# Fitting a minibinder to a Vibrio lipocalin-like protein

How does a small helical protein cover an oily surface without stranding the polar groups scattered across it? This site on a lipocalin-like domain-containing protein from Vibrio mixes aromatic and aliphatic side chains with acids and exposed backbone, and any polar group that gets buried gives up its water.

Target sequence: MKKVGLGIFLGSLLIGCSSDYEYQSASSEPRTMTYSEALLGGWQCSFSATYEDGTRMQIVSDDSFVRNGTSNSFGTLTIDINTDGLEETLEYSVASTGTWHFAENDKYLVMQANDIRIVNISHPGLDDIFDIGSMFPENISESAEVLDFTYDKITLRLESTSDTYSCARRQ

Starting binder: MDLKKKPKFRQYVYAFVSVLVAAFGLEERARRAIAQIENPKSREKLEEALAVALELRRERERRRR

Computed backbone of the complex, before any changes:
Amino acid sequence: MKKVGLGIFLGSLLIGCSSDYEYQSASSEPRTMTYSEALLGGWQCSFSATYEDGTRMQIVSDDSFVRNGTSNSFGTLTIDINTDGLEETLEYSVASTGTWHFAENDKYLVMQANDIRIVNISHPGLDDIFDIGSMFPENISESAEVLDFTYDKITLRLESTSDTYSCARRQ
Amino acid sequence: MDLKKKPKFRQYVYAFVSVLVAAFGLEERARRAIAQIENPKSREKLEEALAVALELRRERERRRR
């Protein structure tokens, strides 16, 4: 029993059941991970954009992808305002829940962010006057082309803007 | 559904920034940015915030006389 428990594997305790012999993949045909399996877990992602007036935004987030197709994101939105009459840096804490799935033979990652919460951390009284979170729709959907996907890194191109969204697997 | 026509996160950020800077004399920029927002509840909130920004600007101008 111990050898069978350890090497479920080996042909196993049930003579007709060698196929669930498991821990070690079948040596001649190692199992490759699907993109959905590879995405599971935690990632640190970043995204930035520059507007025509020189204002810039950046998001750095910790994203978690769960097997049931849900996700969570928590991070910082930084807005560097650079326009006539105002040069300021705003920082917000951002959190959301969402959904994800791959489409078209893993060519696209389709994501939806829900329950977006945005709270100012650089100028706390600003939210009482200008509440950025109240101005967003209930959900935001994005579809992104998968440009590169290794175990440790993902590079995506948002279809809506052609901006690049990059993630590294969190250790 | 046509995903290429949906409003995007960065568009909302830009509209919000444009409302903030309206208090410093850039009102027309804010009105143009809000006009591009298709979601009607989002536009209403941005227009409410714009009215607050313009009132703050008027209060500053009155105090300086």
């Amino acid at each position: 029993m111990k050898k069978v428990g350890l090497g479920i594997f080996l042909g196993s305790l049930l003579i007709g059941c060698s196929s669930d012999y498991e821990y070690q993949s079948a040596s001649s045909e190692p199992r490759t991970m699907t993109y959905s399996e590879a995405l599971l877990g935690g990632w640190q992602c970043s995204f930035s954009a520059t507007y025509e007036d020189g204002t810039r935004m950046q998001i750095v987030s910790d994203d978690s992808f769960v097997r049931n197709g849900t996700s969570n994101s928590f991070g910082t939105l930084t807005i560097d305002i650079n326009t006539d009459g105002l040069e300021e840096t705003l920082e917000y804490s951002v959190a959301s829940t969402g959904t994800w799935h791959f489409a078209e033979n893993d060519k696209y990652l389709v994501m939806q962010a829900n329950d977006i919460r945005i709270v100012n951390i650089s100028h706390p009284g600003l939210d009482d006057i200008f509440d950025i979170g109240s101005m967003f729709p209930e959900n935001i959907s994005e579809s992104a082309e998968v440009l590169d996907f290794t175990y440790d890194k993902i590079t995506l191109r948002l279809e809506s803007t052609s901006d690049t969204y990059s993630c590294a697997r969190r250790q | 559904m046509d995903l290429k026509k949906k409003p995007k996160f960065r568009q909302y950020v830009y509209a919000f920034v444009s409302v903030l800077v309206a208090a410093f004399g850039l009102e027309e920029r804010a009105r143009r940015a809000i006009a591009q927002i298709e979601n009607p509840k989002s536009r209403e909130k941005l227009e409410e915030a714009l009215a607050v920004a313009l009132e703050l600007r008027r209060e500053r101008e009155r105090r300086r006389r």

Each trial makes one or more replacements in the template, the best binder so far. All structures and outcomes come from computation, not from experiment.

## 1. p.Arg10Phe

In the prediction, p.Arg10Phe appears to boost binding greatly. Arg10, in the binder's first helix, touches target Ala49 and Tyr51 and forms a salt bridge with Asp163. Phenylalanine gives up that bridge, keeps the backbone hydrogen bond to Tyr51, and reaches target Phe47, Met57 and Ile59. These hydrophobic strand residues probably suit a ring better than a charge. This variant becomes the template.

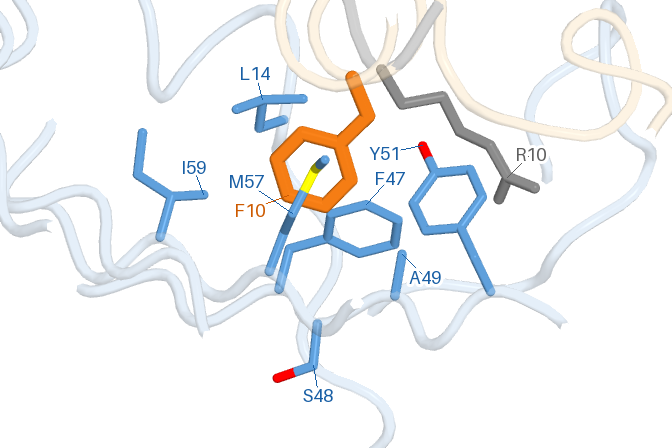
Binder p.Arg10Phe near target Phe47, Met57 and Ile59, with the old side chain gray, the new one orange and target residues blue. Throughout, dashed lines are the polar contacts of just the one model drawn; the text follows the consensus of the predictions, so the two can differ.

## 2. p.Arg29Leu/p.Lys45Leu

The binder is changed by p.Arg29Leu/p.Lys45Leu, and what follows is a severe impairment of predicted binding. In the template, Arg29 pairs with target Asp53 and hydrogen-bonds to Thr55, while binder Lys45 rests on target Met135. The variant cannot be placed reliably. Losing the arginine's polar links may be responsible, but neither replacement is tested alone.

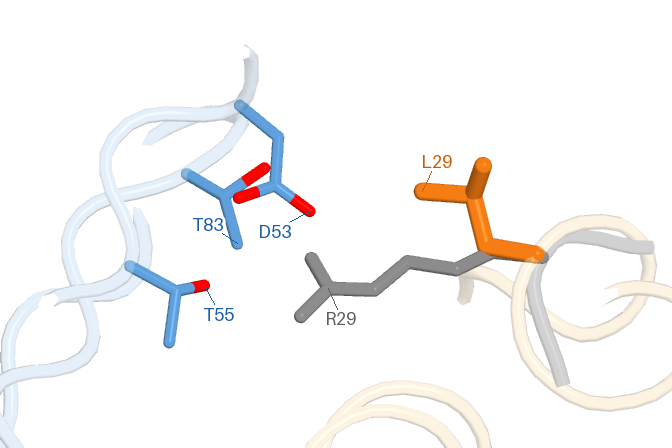
Binder p.Arg29Leu, overlaid on the template's pose, near target Asp53 and Thr55.

## 3. p.Phe16Leu

When it comes to p.Phe16Leu, modelled binding gets much worse. From the first helix, Phe16 spans target Phe130, Ile132 and Met135. Leucine keeps the latter two but loses Phe130, suggesting that this patch needs the ring's reach as well as its oiliness.

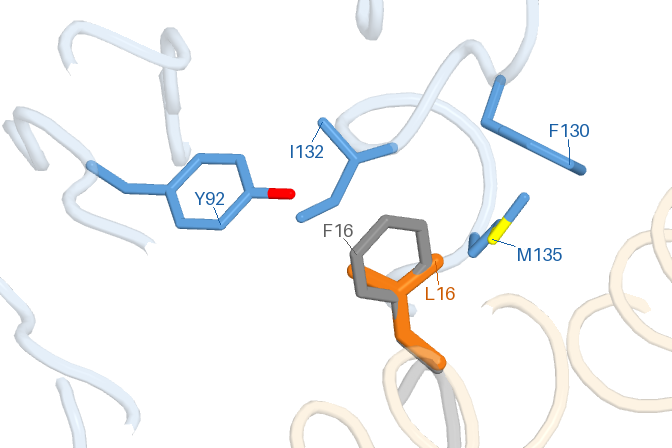
Binder p.Phe16Leu near target Phe130, Ile132 and Met135.

## 4. p.Pro7Gly/p.Val17Trp

Together, p.Pro7Gly/p.Val17Trp appear to compromise predicted binding. The binder's loop proline lies against target Phe47 and Leu158, whereas glycine only grazes the surface. Tryptophan keeps valine's contacts with target Ile79 and Ile81 and adds Thr83. Either a looser loop or a crowded helix could explain the loss.

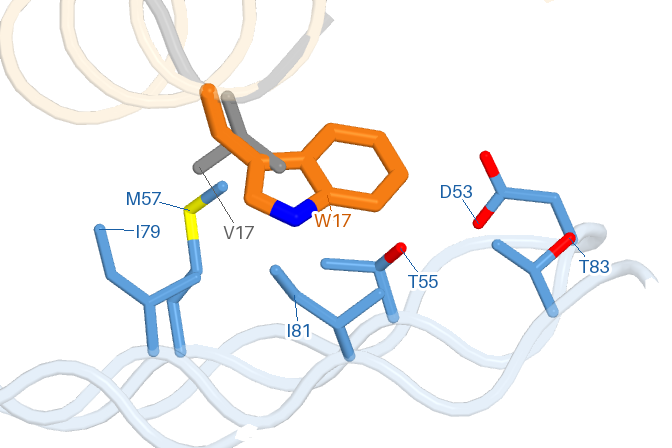
Binder p.Val17Trp near target Ile79, Ile81 and Thr83.

## 5. p.Val13Ile/p.Leu46Tyr

The binder receives p.Val13Ile/p.Leu46Tyr, and the computed result is impaired binding. Position 13 still meets target Met57, Leu77, Ile79 and Phe136, and position 46, in the third helix, still meets target Met135. Both side chains grow without finding new partners, so the bulk may strain the fit.

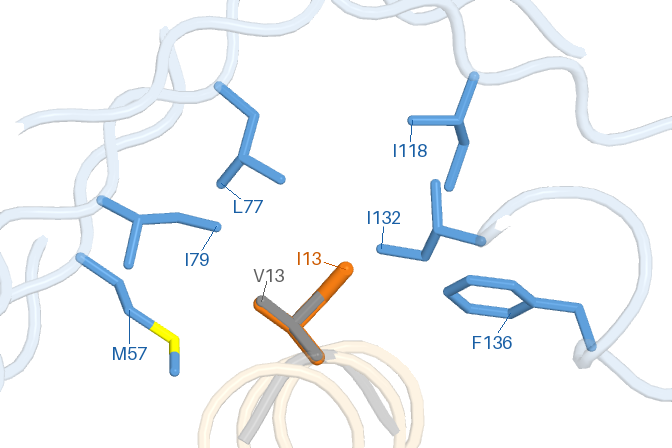
Binder p.Val13Ile near target Met57, Leu77, Ile79 and Phe136.

## 6. p.Leu46Tyr

With p.Leu46Tyr alone, predicted binding also gets worse. Tyrosine retains leucine's contact with target Met135, but binder Val13 loses target Phe136, perhaps because the larger ring shifts the packing. This replacement could account for the previous result, leaving the effect of Ile13 unresolved.

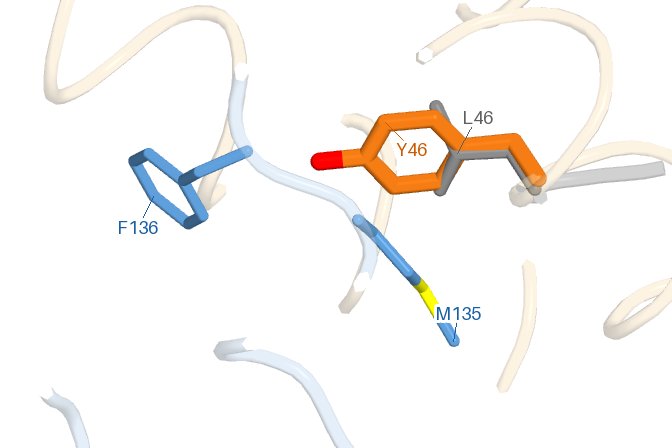
Binder p.Leu46Tyr near target Met135 and Phe136.

## 7. p.Tyr12Glu/p.Val13Glu

In the model, p.Tyr12Glu/p.Val13Glu appears to compromise binding severely. The original first-helix pair covers a hydrophobic stretch of the target that includes Leu77, Phe136 and Ile140. No dependable arrangement emerges with the glutamates, plausibly because burying negative charges there is costly. Their separate effects are unknown.

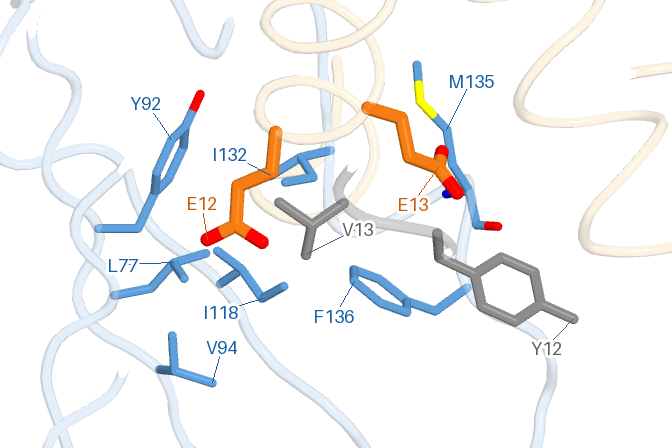
Binder p.Tyr12Glu/p.Val13Glu, overlaid on the template's pose, near target Leu77 and Phe136.

## 8. p.Ala23Ile/p.Phe24Tyr

The next change is p.Ala23Ile/p.Phe24Tyr, and what follows is enhanced predicted binding. At the end of the first helix, Ala23 has no steady partner, but isoleucine reaches target Phe130. Tyrosine sits against target Leu86, as phenylalanine does. The added hydrophobic contact is a plausible cause, though the credit belongs to the pair. Both enter the template.

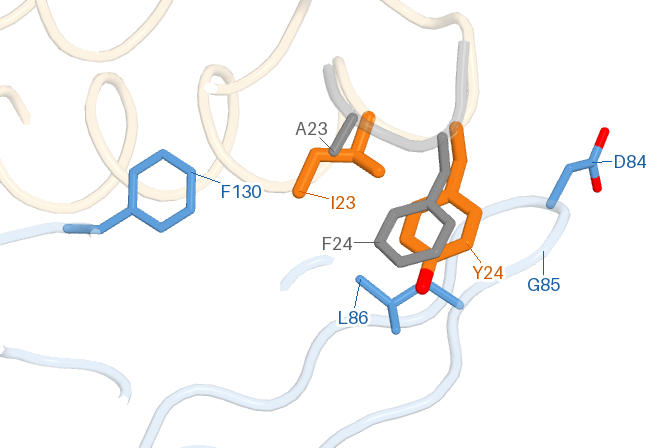
Binder p.Ala23Ile/p.Phe24Tyr near target Leu86 and Phe130.

## 9. p.Leu3Asn

As for p.Leu3Asn, computed binding gets much worse. Leu3, in the binder's opening loop, only brushes target Tyr51, and asparagine holds no lasting contact. Farther away, binder Val19 and Leu26 lose target Phe130 and Thr83, respectively. These small changes do not explain so large a drop.

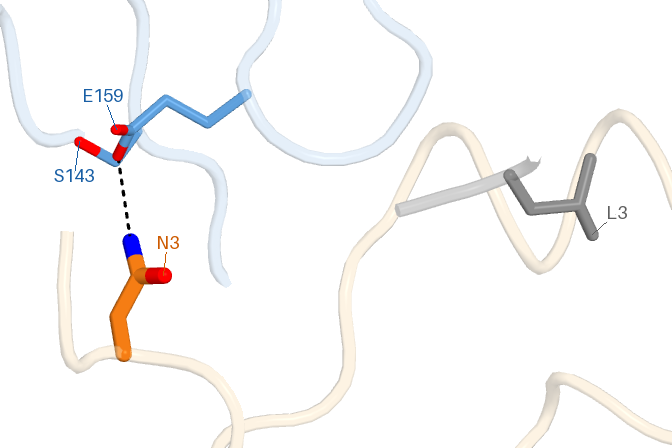
Binder p.Leu3Asn, with the old binder overlaid on the new pose, near target Ser143 and Glu159.

## 10. p.Tyr12Trp

The replacement p.Tyr12Trp appears to weaken predicted binding sharply. Tyrosine fits against target Phe136 and Pro137, while the tryptophan variant has no trustworthy placement. The double ring may be too large for this space.

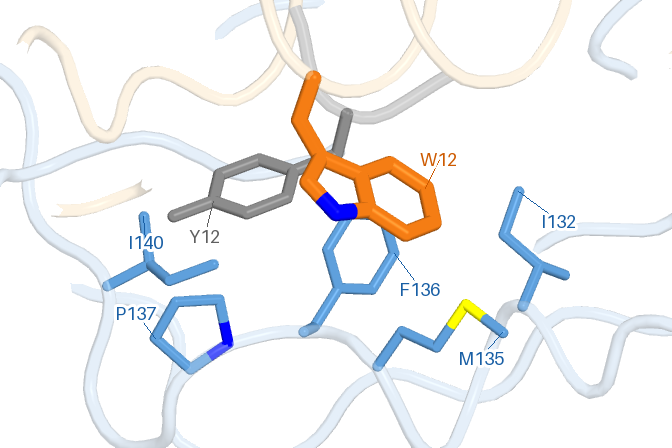
Binder p.Tyr12Trp near target Phe136, Pro137 and Ile140.

## 11. p.Met1Asn

The binder is changed by p.Met1Asn, with essentially no net effect on modelled binding. The terminal methionine touches target Tyr51 and Glu52, and asparagine lets both go, so those contacts seem dispensable. The template keeps Met1.

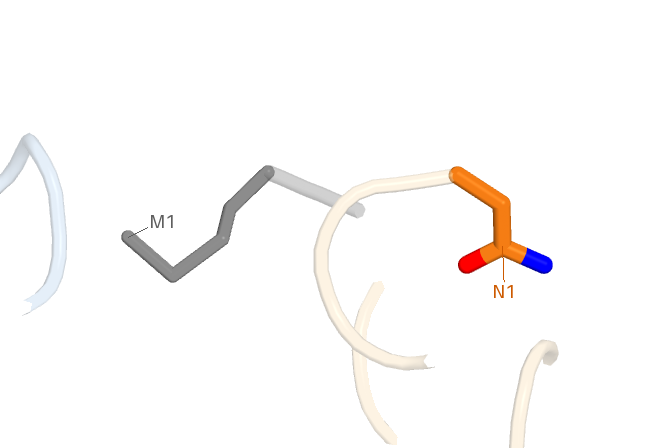
Binder p.Met1Asn, with the old binder overlaid on the new pose and no target residue close enough to draw.

## 12. p.Pro7Phe

With p.Pro7Phe, binding is expected to get much worse. Proline tucks the binder's loop against target Phe47 and Leu158, but with phenylalanine the binder's position becomes uncertain. Although these partners are hydrophobic, there is probably too little room for the aromatic ring.

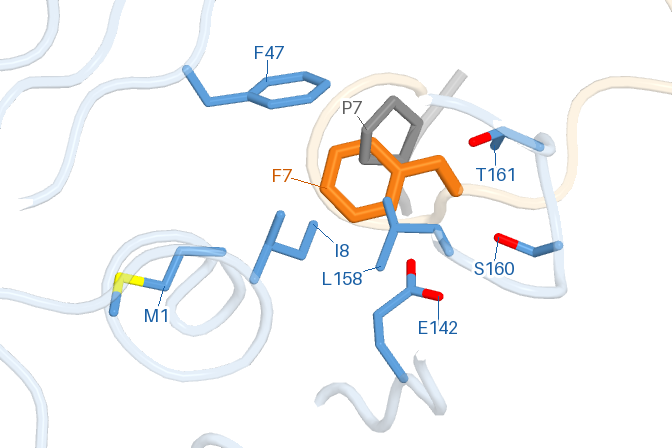
Binder p.Pro7Phe, overlaid on the template's pose, near target Phe47 and Leu158.

## 13. p.Pro7Ser

In the prediction, p.Pro7Ser appears to be neutral. Serine keeps target Phe47, loses Leu158 and gains a backbone hydrogen bond to Asp163, which also forms a salt bridge with binder Lys6. The polar gains may offset the lost packing. Proline stays in the template.

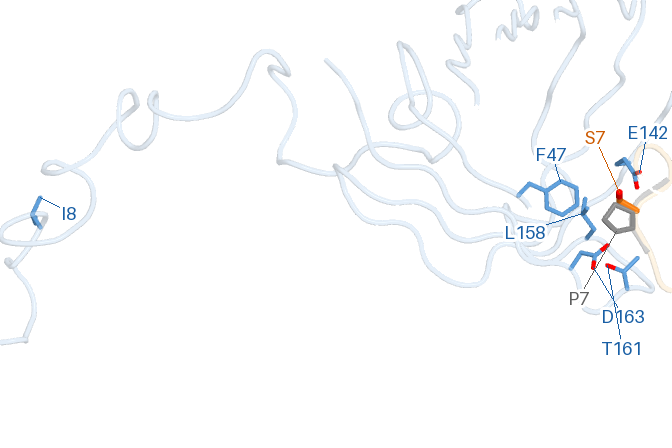
Binder p.Pro7Ser near target Phe47, Leu158 and Asp163.

## 14. p.Phe10Asp

The binder takes on p.Phe10Asp, and a large impairment of predicted binding follows. Aspartate keeps the backbone hydrogen bond to target Tyr51 and touches Met57, but loses Phe47, Ser48, Ala49 and Ile59. With arginine also inferior here, the patch seems to prefer a broad hydrophobic group to either charge.

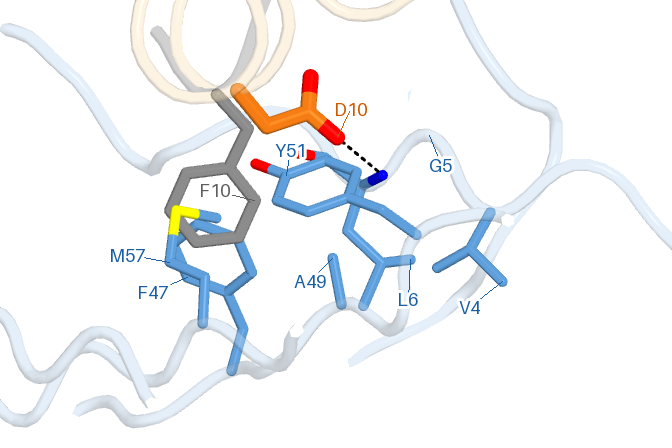
Binder p.Phe10Asp near target Phe47, Tyr51 and Met57.

## 15. p.Lys6Met

When it comes to p.Lys6Met, modelled binding gets better. This loop position gives up a hydrogen bond to the backbone of target Thr50 but stays against Tyr51, and binder Phe10 now leans on that same ring. An uncharged, flexible side chain may be the better neighbour for it. Met6 joins the template.

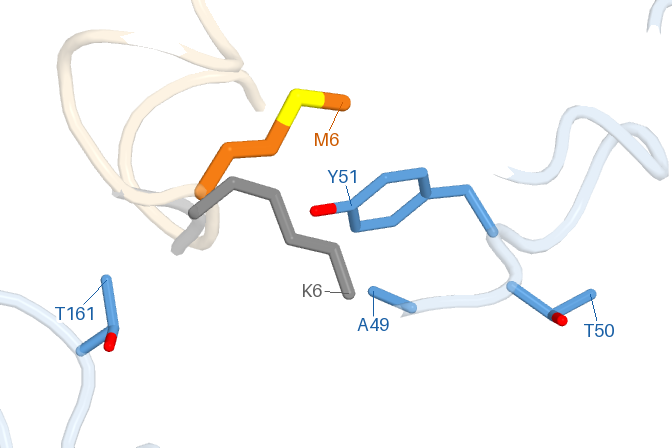
Binder p.Lys6Met near target Thr50 and Tyr51.

## 16. p.Ser42Val

By the calculation, p.Ser42Val appears to compromise binding badly. Ser42, in the binder's third helix, hydrogen-bonds to the backbone of target Met135. Valine touches target Pro137 instead and, lacking a hydroxyl, probably leaves that backbone group without a partner.

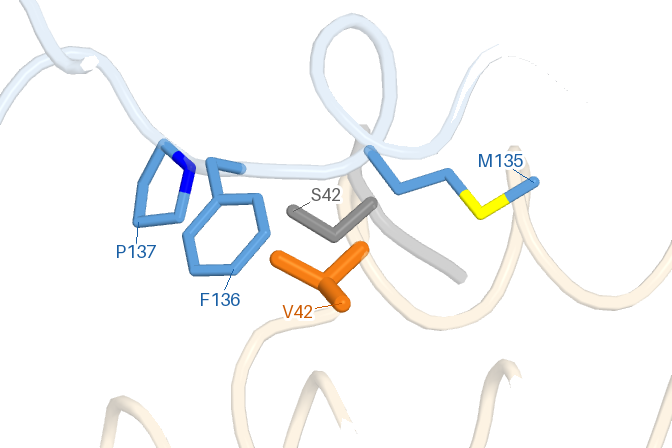
Binder p.Ser42Val near target Met135, Phe136 and Pro137.

## 17. p.Tyr12Ile

The binder is changed by p.Tyr12Ile, with little net effect on predicted binding. Isoleucine keeps target Phe136 and Pro137 and trades Ile140 for Met135. Moderate hydrophobic bulk seems sufficient here, even without a ring. The template retains Tyr12.

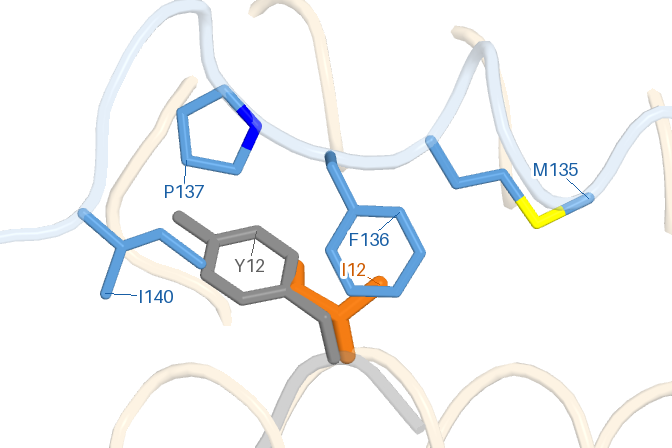
Binder p.Tyr12Ile near target Met135, Phe136, Pro137 and Ile140.

## What this target wants

The best design in the series carries p.Lys6Met/p.Arg10Phe/p.Ala23Ile/p.Phe24Tyr. Its interface is modelled with confidence, and it is predicted to bind far better than the start.

Final binder: MDLKKMPKFFQYVYAFVSVLVAIYGLEERARRAIAQIENPKSREKLEEALAVALELRRERERRRR

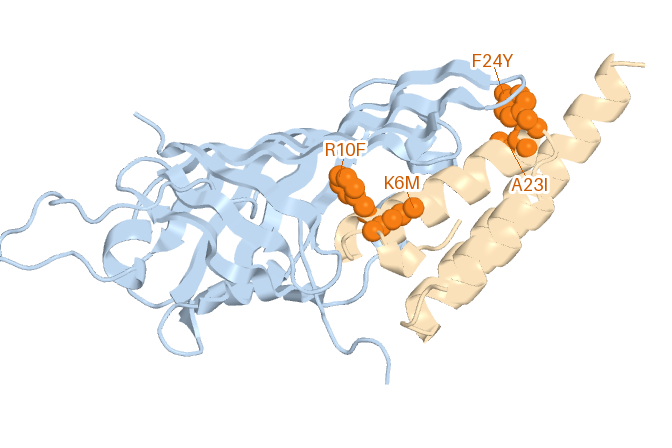
The final complex, with the target pale blue, the binder pale orange and side chains that differ from the start as orange spheres.

The predictions favor a hydrophobic face along the binder's first helix. Binder Phe10 covers the target strands around Phe47, Met57 and Ile59, and binder Phe9, Val13 and Val17 extend that face. Binder Phe16 reaches target Phe130, as does binder Ile23, which is favored together with Tyr24. Elsewhere on the binder, position 12 accepts tyrosine or isoleucine, position 7 accepts proline or serine, and position 6 prefers methionine to lysine.

They also favor keeping polar partners for the target's polar groups: binder Ser42 for the Met135 backbone and, less certainly, binder Arg29 for Asp53 and Thr55. They disfavor charge at binder position 10, paired acids at 12 and 13, and larger aromatic side chains at 7, 12 and 46. Binder Leu3 is preferred to asparagine, for reasons the contacts do not reveal.